# Editing a minibinder against an SKP1-like protein

The target is an SKP1-like protein from Brassiceae: MEMFVLKSSDDESFEVDEAVVLQSQLLSNLFEDCSGARECKIEEVTGQVLSKVVEYCKSHVVDGGDSSSSSSAAGDALKKWDDKFITRMDLSMVLDLIMTANYLNIKGLFDLTCQRVADEIAACKDHKEIRTKFGIVSDYTAEEEAEGRDGDTCDDTIASEGVGYSCL

The starting binder is: RRRRRRLLRIIRIIVDEFDDVIRNNPGDEEAIFEASRRARKKAGEYAEDDPDLRDIADSLIDKLASR

Here is the predicted structure of the unmutated complex.
Amino acid sequence: MEMFVLKSSDDESFEVDEAVVLQSQLLSNLFEDCSGARECKIEEVTGQVLSKVVEYCKSHVVDGGDSSSSSSAAGDALKKWDDKFITRMDLSMVLDLIMTANYLNIKGLFDLTCQRVADEIAACKDHKEIRTKFGIVSDYTAEEEAEGRDGDTCDDTIASEGVGYSCL
Amino acid sequence: RRRRRRLLRIIRIIVDEFDDVIRNNPGDEEAIFEASRRARKKAGEYAEDDPDLRDIADSLIDKLASR
Repeated sequence: MEMFVLKSSDDESFEVDEAVVLQSQLLSNLFEDCSGARECKIEEVTGQVLSKVVEYCKSHVVDGGDSSSSSSAAGDALKKWDDKFITRMDLSMVLDLIMTANYLNIKGLFDLTCQRVADEIAACKDHKEIRTKFGIVSDYTAEEEAEGRDGDTCDDTIASEGVGYSCL
Repeated sequence: RRRRRRLLRIIRIIVDEFDDVIRNNPGDEEAIFEASRRARKKAGEYAEDDPDLRDIADSLIDKLASR
């Protein structure tokens, strides 16, 4: 069992085993391509967000790599854990986790967080409730006009593969 | 921060297109299909420059449509 260190943008360190790393396609590819590397700094992710990612991944480790274990009872227990994990979570943190899970390519976490957001949308009666629930401060209409939608090429396309990690 | 703001804009786009279905036609598969189509089109146009945001939008729409 190999141990790896994940560092957050604010320099918090998380020591994880290989089973956790394998859940992220991005990290798996990184450590395979950078032979011998055992540490990665994730520049886009704070320690608070990263701690939640690690918590999720540690709870979804399959001991011994047994992928043939598909018991209904084991699946039910994991679903209950997932429900508890995501239901207690601040919606602000859920939004951060959606983006982080998508970036790190952690499918289970991405699905779980997306489901939570979809459930919150379906539970809302109107747009005012959505804005309150998600903490939306509406200034993006003015920002949209200020950005000039008709041909400014510098903004989001500059970081087409925005890398939130460094392999040292 | 900018991506988070853009994600919130995408959520609003999706809510705008699904509002009627959620309130009035929750089991109407045809209405769900049309709301999904409109939401994908509008969210996709908004996030055409960001494949990650498009992936998130598509996943959210899929979850709403299959609830």

All structures and effects described here are computed, not measured, and real binding may differ.

1. Adding D16N to the binder should make binding much weaker. Asp16, in helix 1, hydrogen-bonds to the target's His127, and the uncharged asparagine keeps that bond. Binder Leu8 loses touch with target Phe134, but the contacts hardly explain so large a drop. The starting design remains the incumbent.

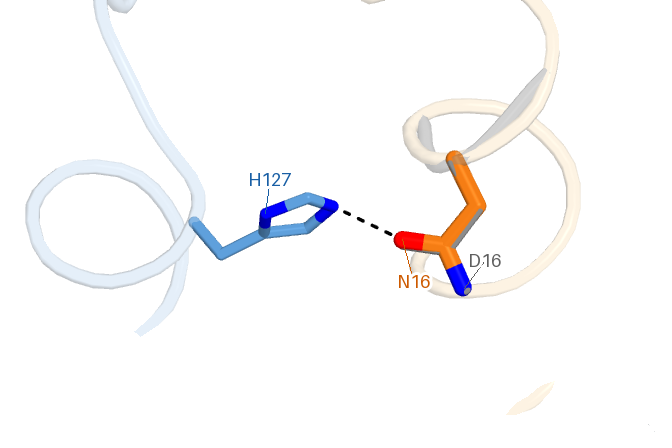
D16N beside target His127, with the old binder overlaid on the new pose (old side chain gray, new orange, target residues blue). These views use one predicted model apiece and draw its polar contacts as dashes; a bond that most other predictions lack is treated as absent in the text.

2. Engineered into the incumbent, D49L and D52Q are predicted to preserve binding. Loop position 49 has no steady partner either way. In helix 3, Gln52 trades the aspartate's hydrogen bond to target Asn102 for one to the backbone of target Met99, while some packing is lost elsewhere. Neither edit is kept.

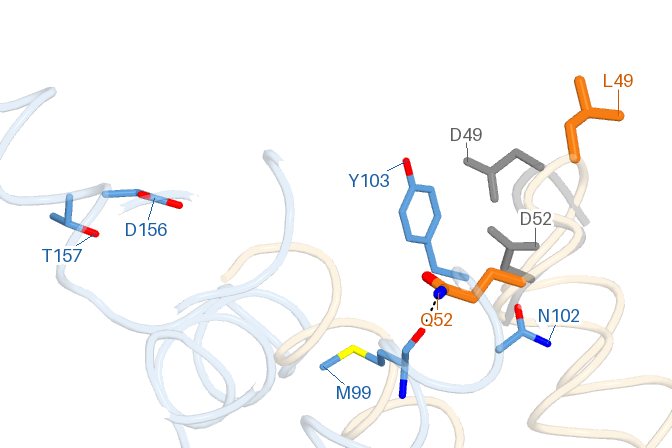
D52Q and D49L, with target Met99, Asn102, Tyr103, Asp156 and Thr157.

3. For V15A, the predicted consequence for complex formation is a gain. Val15, in helix 1, lies against the target's Ile121, His127 and Ile130, whereas alanine reaches only Ile130. The smaller side chain may let the binder settle better, since Lys63 and Leu64 in helix 3 pick up target Ala118 and Ala122, although Asp16 loses its hydrogen bond. This mutant becomes the incumbent.

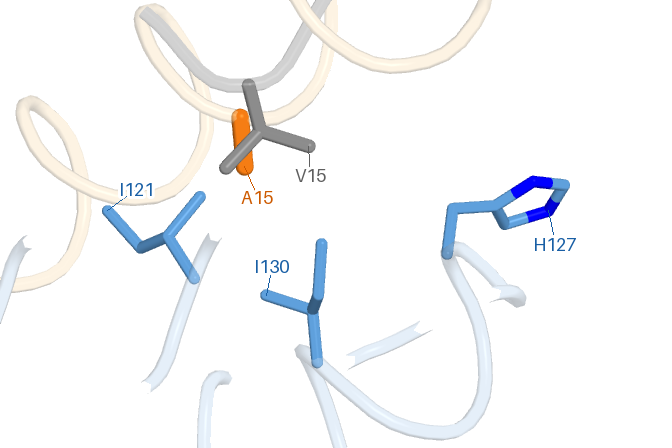
V15A among target Ile121, His127 and Ile130.

4. With L60I, binding should be no different. Leu60, in helix 3, rests on the target's Cys114 and Val117; isoleucine holds both and adds Ala118. This nonpolar patch seems to accept either branching pattern. The incumbent stays.

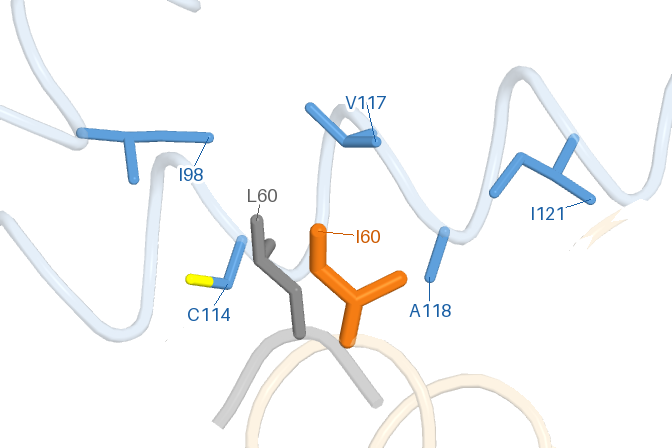
L60I facing target Ile98, Cys114, Val117, Ala118 and Ile121.

5. Built into the incumbent, R12D, L60I and R67Q tighten predicted binding. Arg12, in helix 1, puts a positive charge beside the target's Arg131; aspartate instead forms a salt bridge there and hydrogen-bonds to target His127. Ile60 keeps the leucine's partners, and the terminal Gln67 grazes target Ala122. Relief of charge repulsion is the likeliest explanation, though this mutant does not isolate it. All three edits are carried forward.

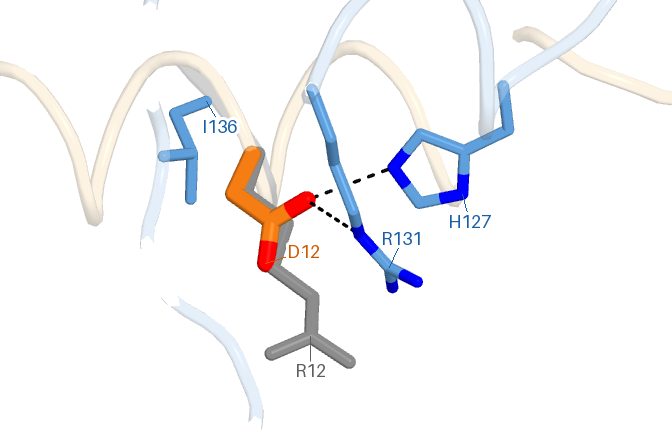
R12D with target His127, Arg131 and Ile136, the old binder overlaid on the new pose.

6. K63A has no appreciable effect on modelled complex formation. Lys63, in helix 3, lies along the target's Cys114 and Gln115 and pairs with its Asp111. Alanine keeps only Gln115, so the salt bridge appears dispensable. The edit is not retained.

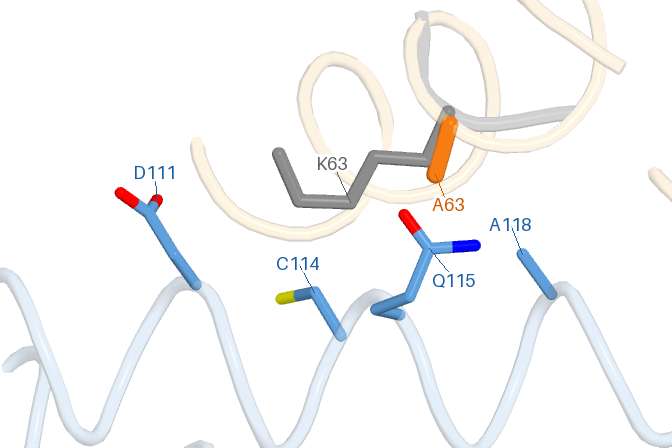
K63A near target Asp111, Cys114, Gln115 and Ala118.

7. Adding R4L, L7V and L64H should leave binding about the same. In helix 1, Leu4 gives up the arginine's polar links to target Ser92 and Asp96 but gains target Leu95, which the shorter Val7 releases. In helix 3, His64 keeps target Ile121 and Ala122 and loses Ala118. These exchanges may cancel, and the incumbent stands.

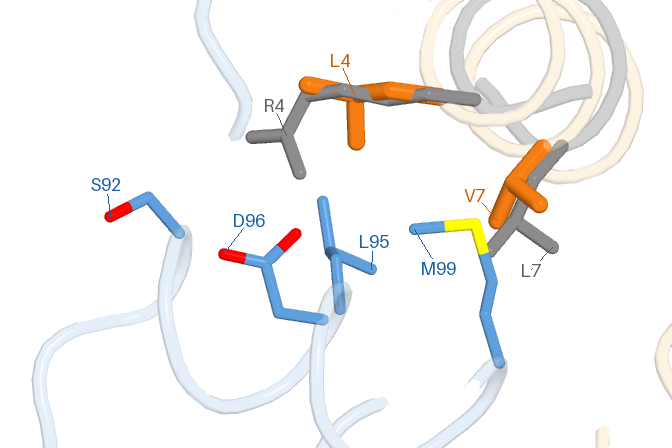
R4L and L7V against target Ser92, Leu95, Asp96 and Met99.

8. Introduced together into helix 1, R3Y, D12I and D16Y are expected to preserve binding. Tyr3 rests on target Met99 as the arginine does. Ile12 and Tyr16 replace polar bonds with packing against the target's Arg131 and His127, respectively. The binder shifts, and its Asp19 now hydrogen-bonds to that histidine, perhaps compensating. None of these edits is kept.

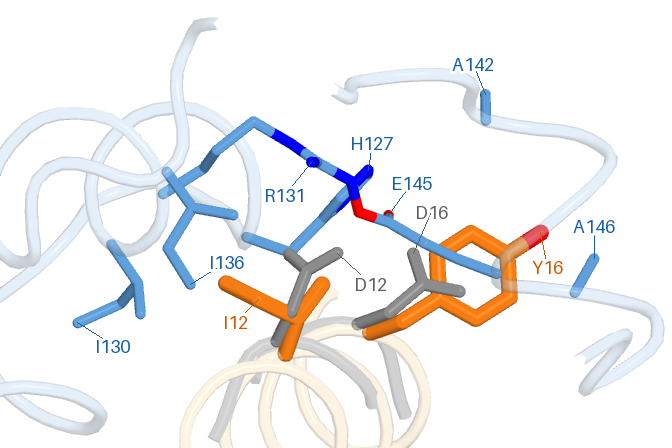
D12I and D16Y, with target residues including His127, Ile130, Arg131 and Ile136.

9. For D49T, the computed effect on complex formation is negligible. Neither aspartate nor threonine at this loop position holds a lasting contact with the target, so there is probably little to change. Asp49 stays.

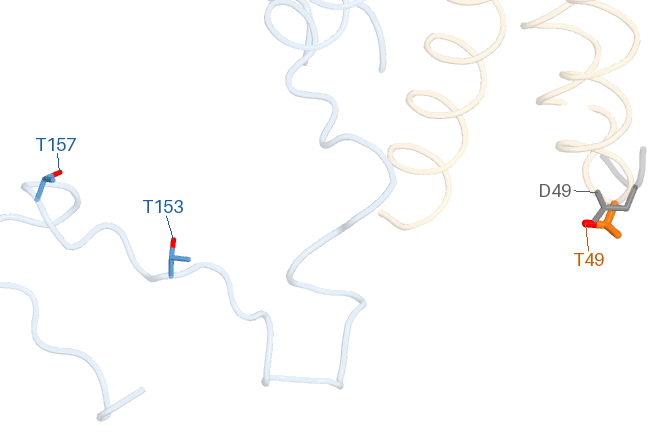
D49T with target Thr153 and Thr157.

10. On its own, D52Q should make binding no different. Aspartate and glutamine both lean on the target's Asn102 from helix 3, suggesting that this contact needs no charge. The incumbent is unchanged.

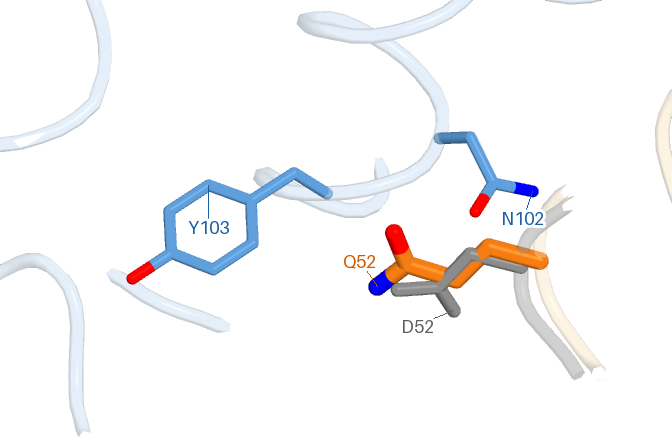
D52Q beside target Asn102 and Tyr103.

11. Placed in the incumbent, S59G maintains predicted binding. Ser59, in helix 3, sits against the target's Phe110 and Cys114, which glycine only brushes. Binder Ile60 now reaches target Ile98 and may make up the difference. The serine is retained.

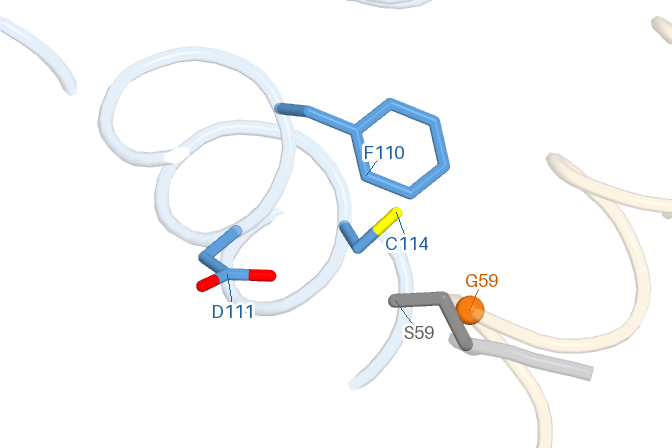
S59G opposite target Phe110, Asp111 and Cys114.

12. For R2Y, L8Y and I22F, all in helix 1, the predicted result is a loss of binding. Position 2 has no stable partner before or after. Tyr8 keeps target Leu95 but loses the leucine's contact with target Ile136, and Phe22 moves from target Ile121 to Ala122. The rings at 8 and 22 may fit less well than aliphatic chains, but no single edit can be blamed. The mutant is dropped.

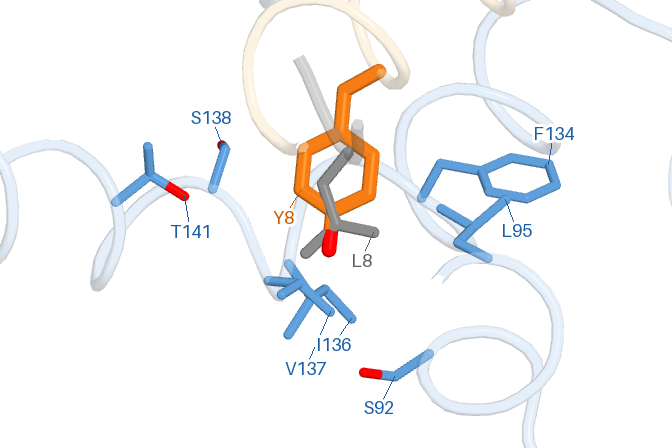
L8Y amid target residues including Ser92, Leu95, Phe134 and Ile136.

13. Adding D12N should leave binding much as it is. Asp12's salt bridge to target Arg131 and hydrogen bonding to target His127 give way to glancing contacts. This suggests that being rid of the original arginine matters more than having an acid there. Asp12 stays.

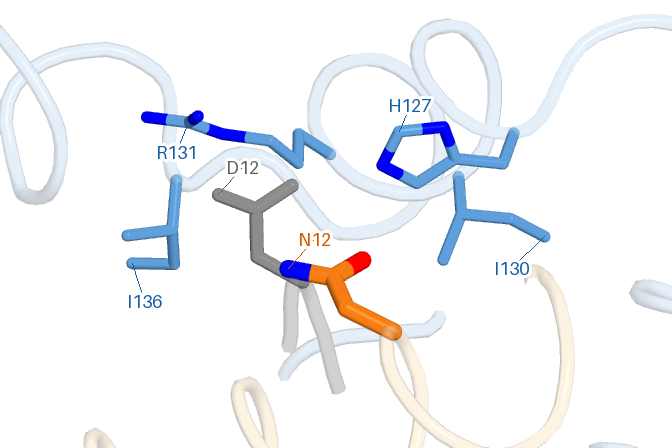
D12N with target His127, Ile130, Arg131 and Ile136.

14. Engineered into the incumbent, D12L is predicted to preserve binding. Leucine forfeits the polar bonds but packs against the target's His127 and Ile136. The pose adjusts, letting binder Arg23 hydrogen-bond to the backbone of target Lys125, which may offset the loss. The edit is not adopted.

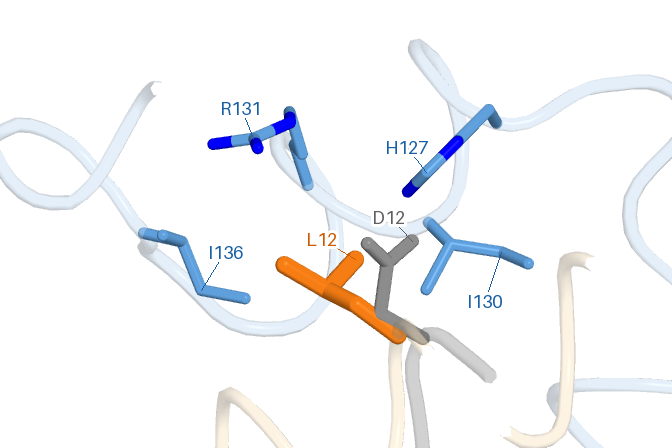
D12L with target His127, Ile130, Arg131 and Ile136.

15. K63S makes no real difference to computed complex formation. Serine loses the lysine's salt bridge to target Asp111 and hydrogen-bonds to target Gln115 instead. As with alanine, a short side chain seems sufficient. The incumbent keeps Lys63.

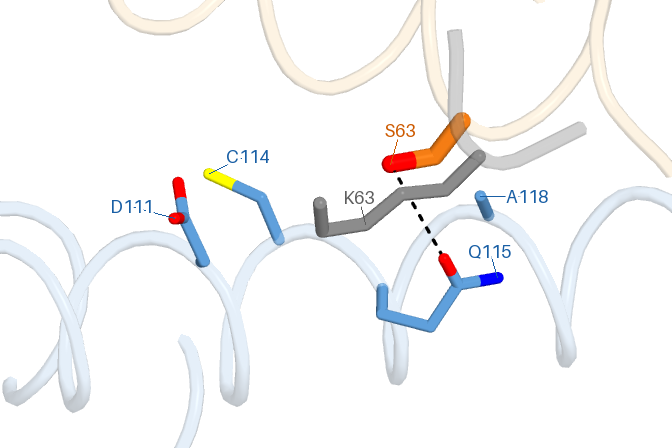
K63S near target Asp111, Cys114, Gln115 and Ala118.

16. Adding D12Y and D52L should make binding weaker. Tyr12 lies on the target's Ile130 and Arg131, abandoning His127 and Ile136, while Leu52 keeps target Asn102 and adds Tyr103. Other mutants tolerate losing Asp12's salt bridge, so the ring's bulk or a nonpolar residue at 52 is the more plausible cause. Both edits are discarded.

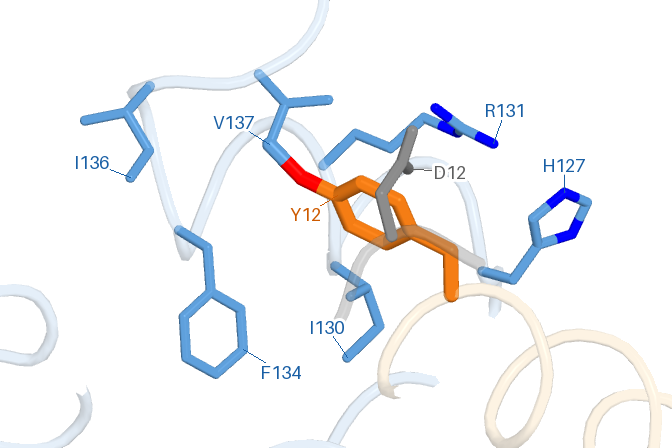
D12Y among target residues including His127, Ile130, Arg131 and Ile136.

17. Built into the incumbent, D16L and P26R are expected to tighten binding. Leu16 stays against target His127 without the aspartate's hydrogen bond. Pro26, in a loop, has no steady partner, but arginine reaches across to hydrogen-bond with the backbone of target Ala122 and Cys124. The pose shifts, bringing binder Arg9 onto target Tyr140 and binder Arg23 onto target Asp126. The new loop anchor is an attractive explanation, though neither edit is tested alone. This mutant becomes the incumbent.

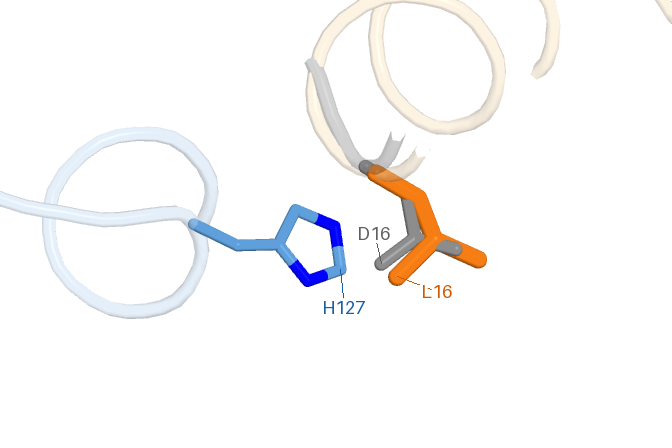
D16L beside target His127.

18. For L16E, the model shows essentially no change in complex formation. Glutamate rests on the target's His127 much as leucine does, so position 16 apparently need not be hydrophobic. Leu16 stays.

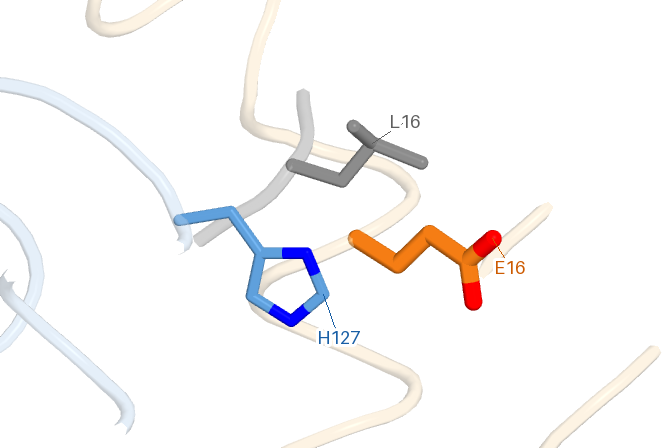
L16E beside target His127.

The best design overall is mutant 17, which carries R12D, V15A, D16L, P26R, L60I and R67Q and is predicted to bind far better than the start: RRRRRRLLRIIDIIALEFDDVIRNNRGDEEAIFEASRRARKKAGEYAEDDPDLRDIADSIIDKLASQ

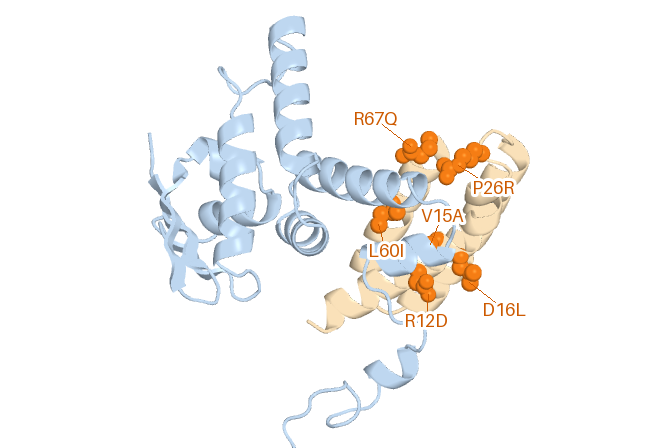
The final complex, with the target pale blue, the binder pale orange and the side chains that differ from the start as orange spheres.

Against this target, the predictions favor an aliphatic face spread over two helices. In helix 1, Leu7, Leu8 and Ile11 cover the target's Leu95, Met99, Val117, Phe134 and Ile136. In helix 3, Ile56, Ile60 and Leu64 run from the target's Ile98 and Phe110 past Cys114 to Ile121. Alanine is preferred to valine at binder position 15, the only gain traced to a single edit, while position 60 takes leucine or isoleucine.

Around that face, the favored designs have no positive charge at binder position 12, opposite target Arg131; aspartate, asparagine and leucine serve about equally. The best also has Arg26 reaching the target's backbone, together with Leu16, for which glutamate can stand in. Binder positions 49, 59 and 63 tolerate the replacements tried. The predictions argue against asparagine at 16, at least in the starting design. Less certainly, because those edits come in groups, they disfavor arginine or tyrosine at 12, aromatic rings at 8 and 22, and leucine at 52.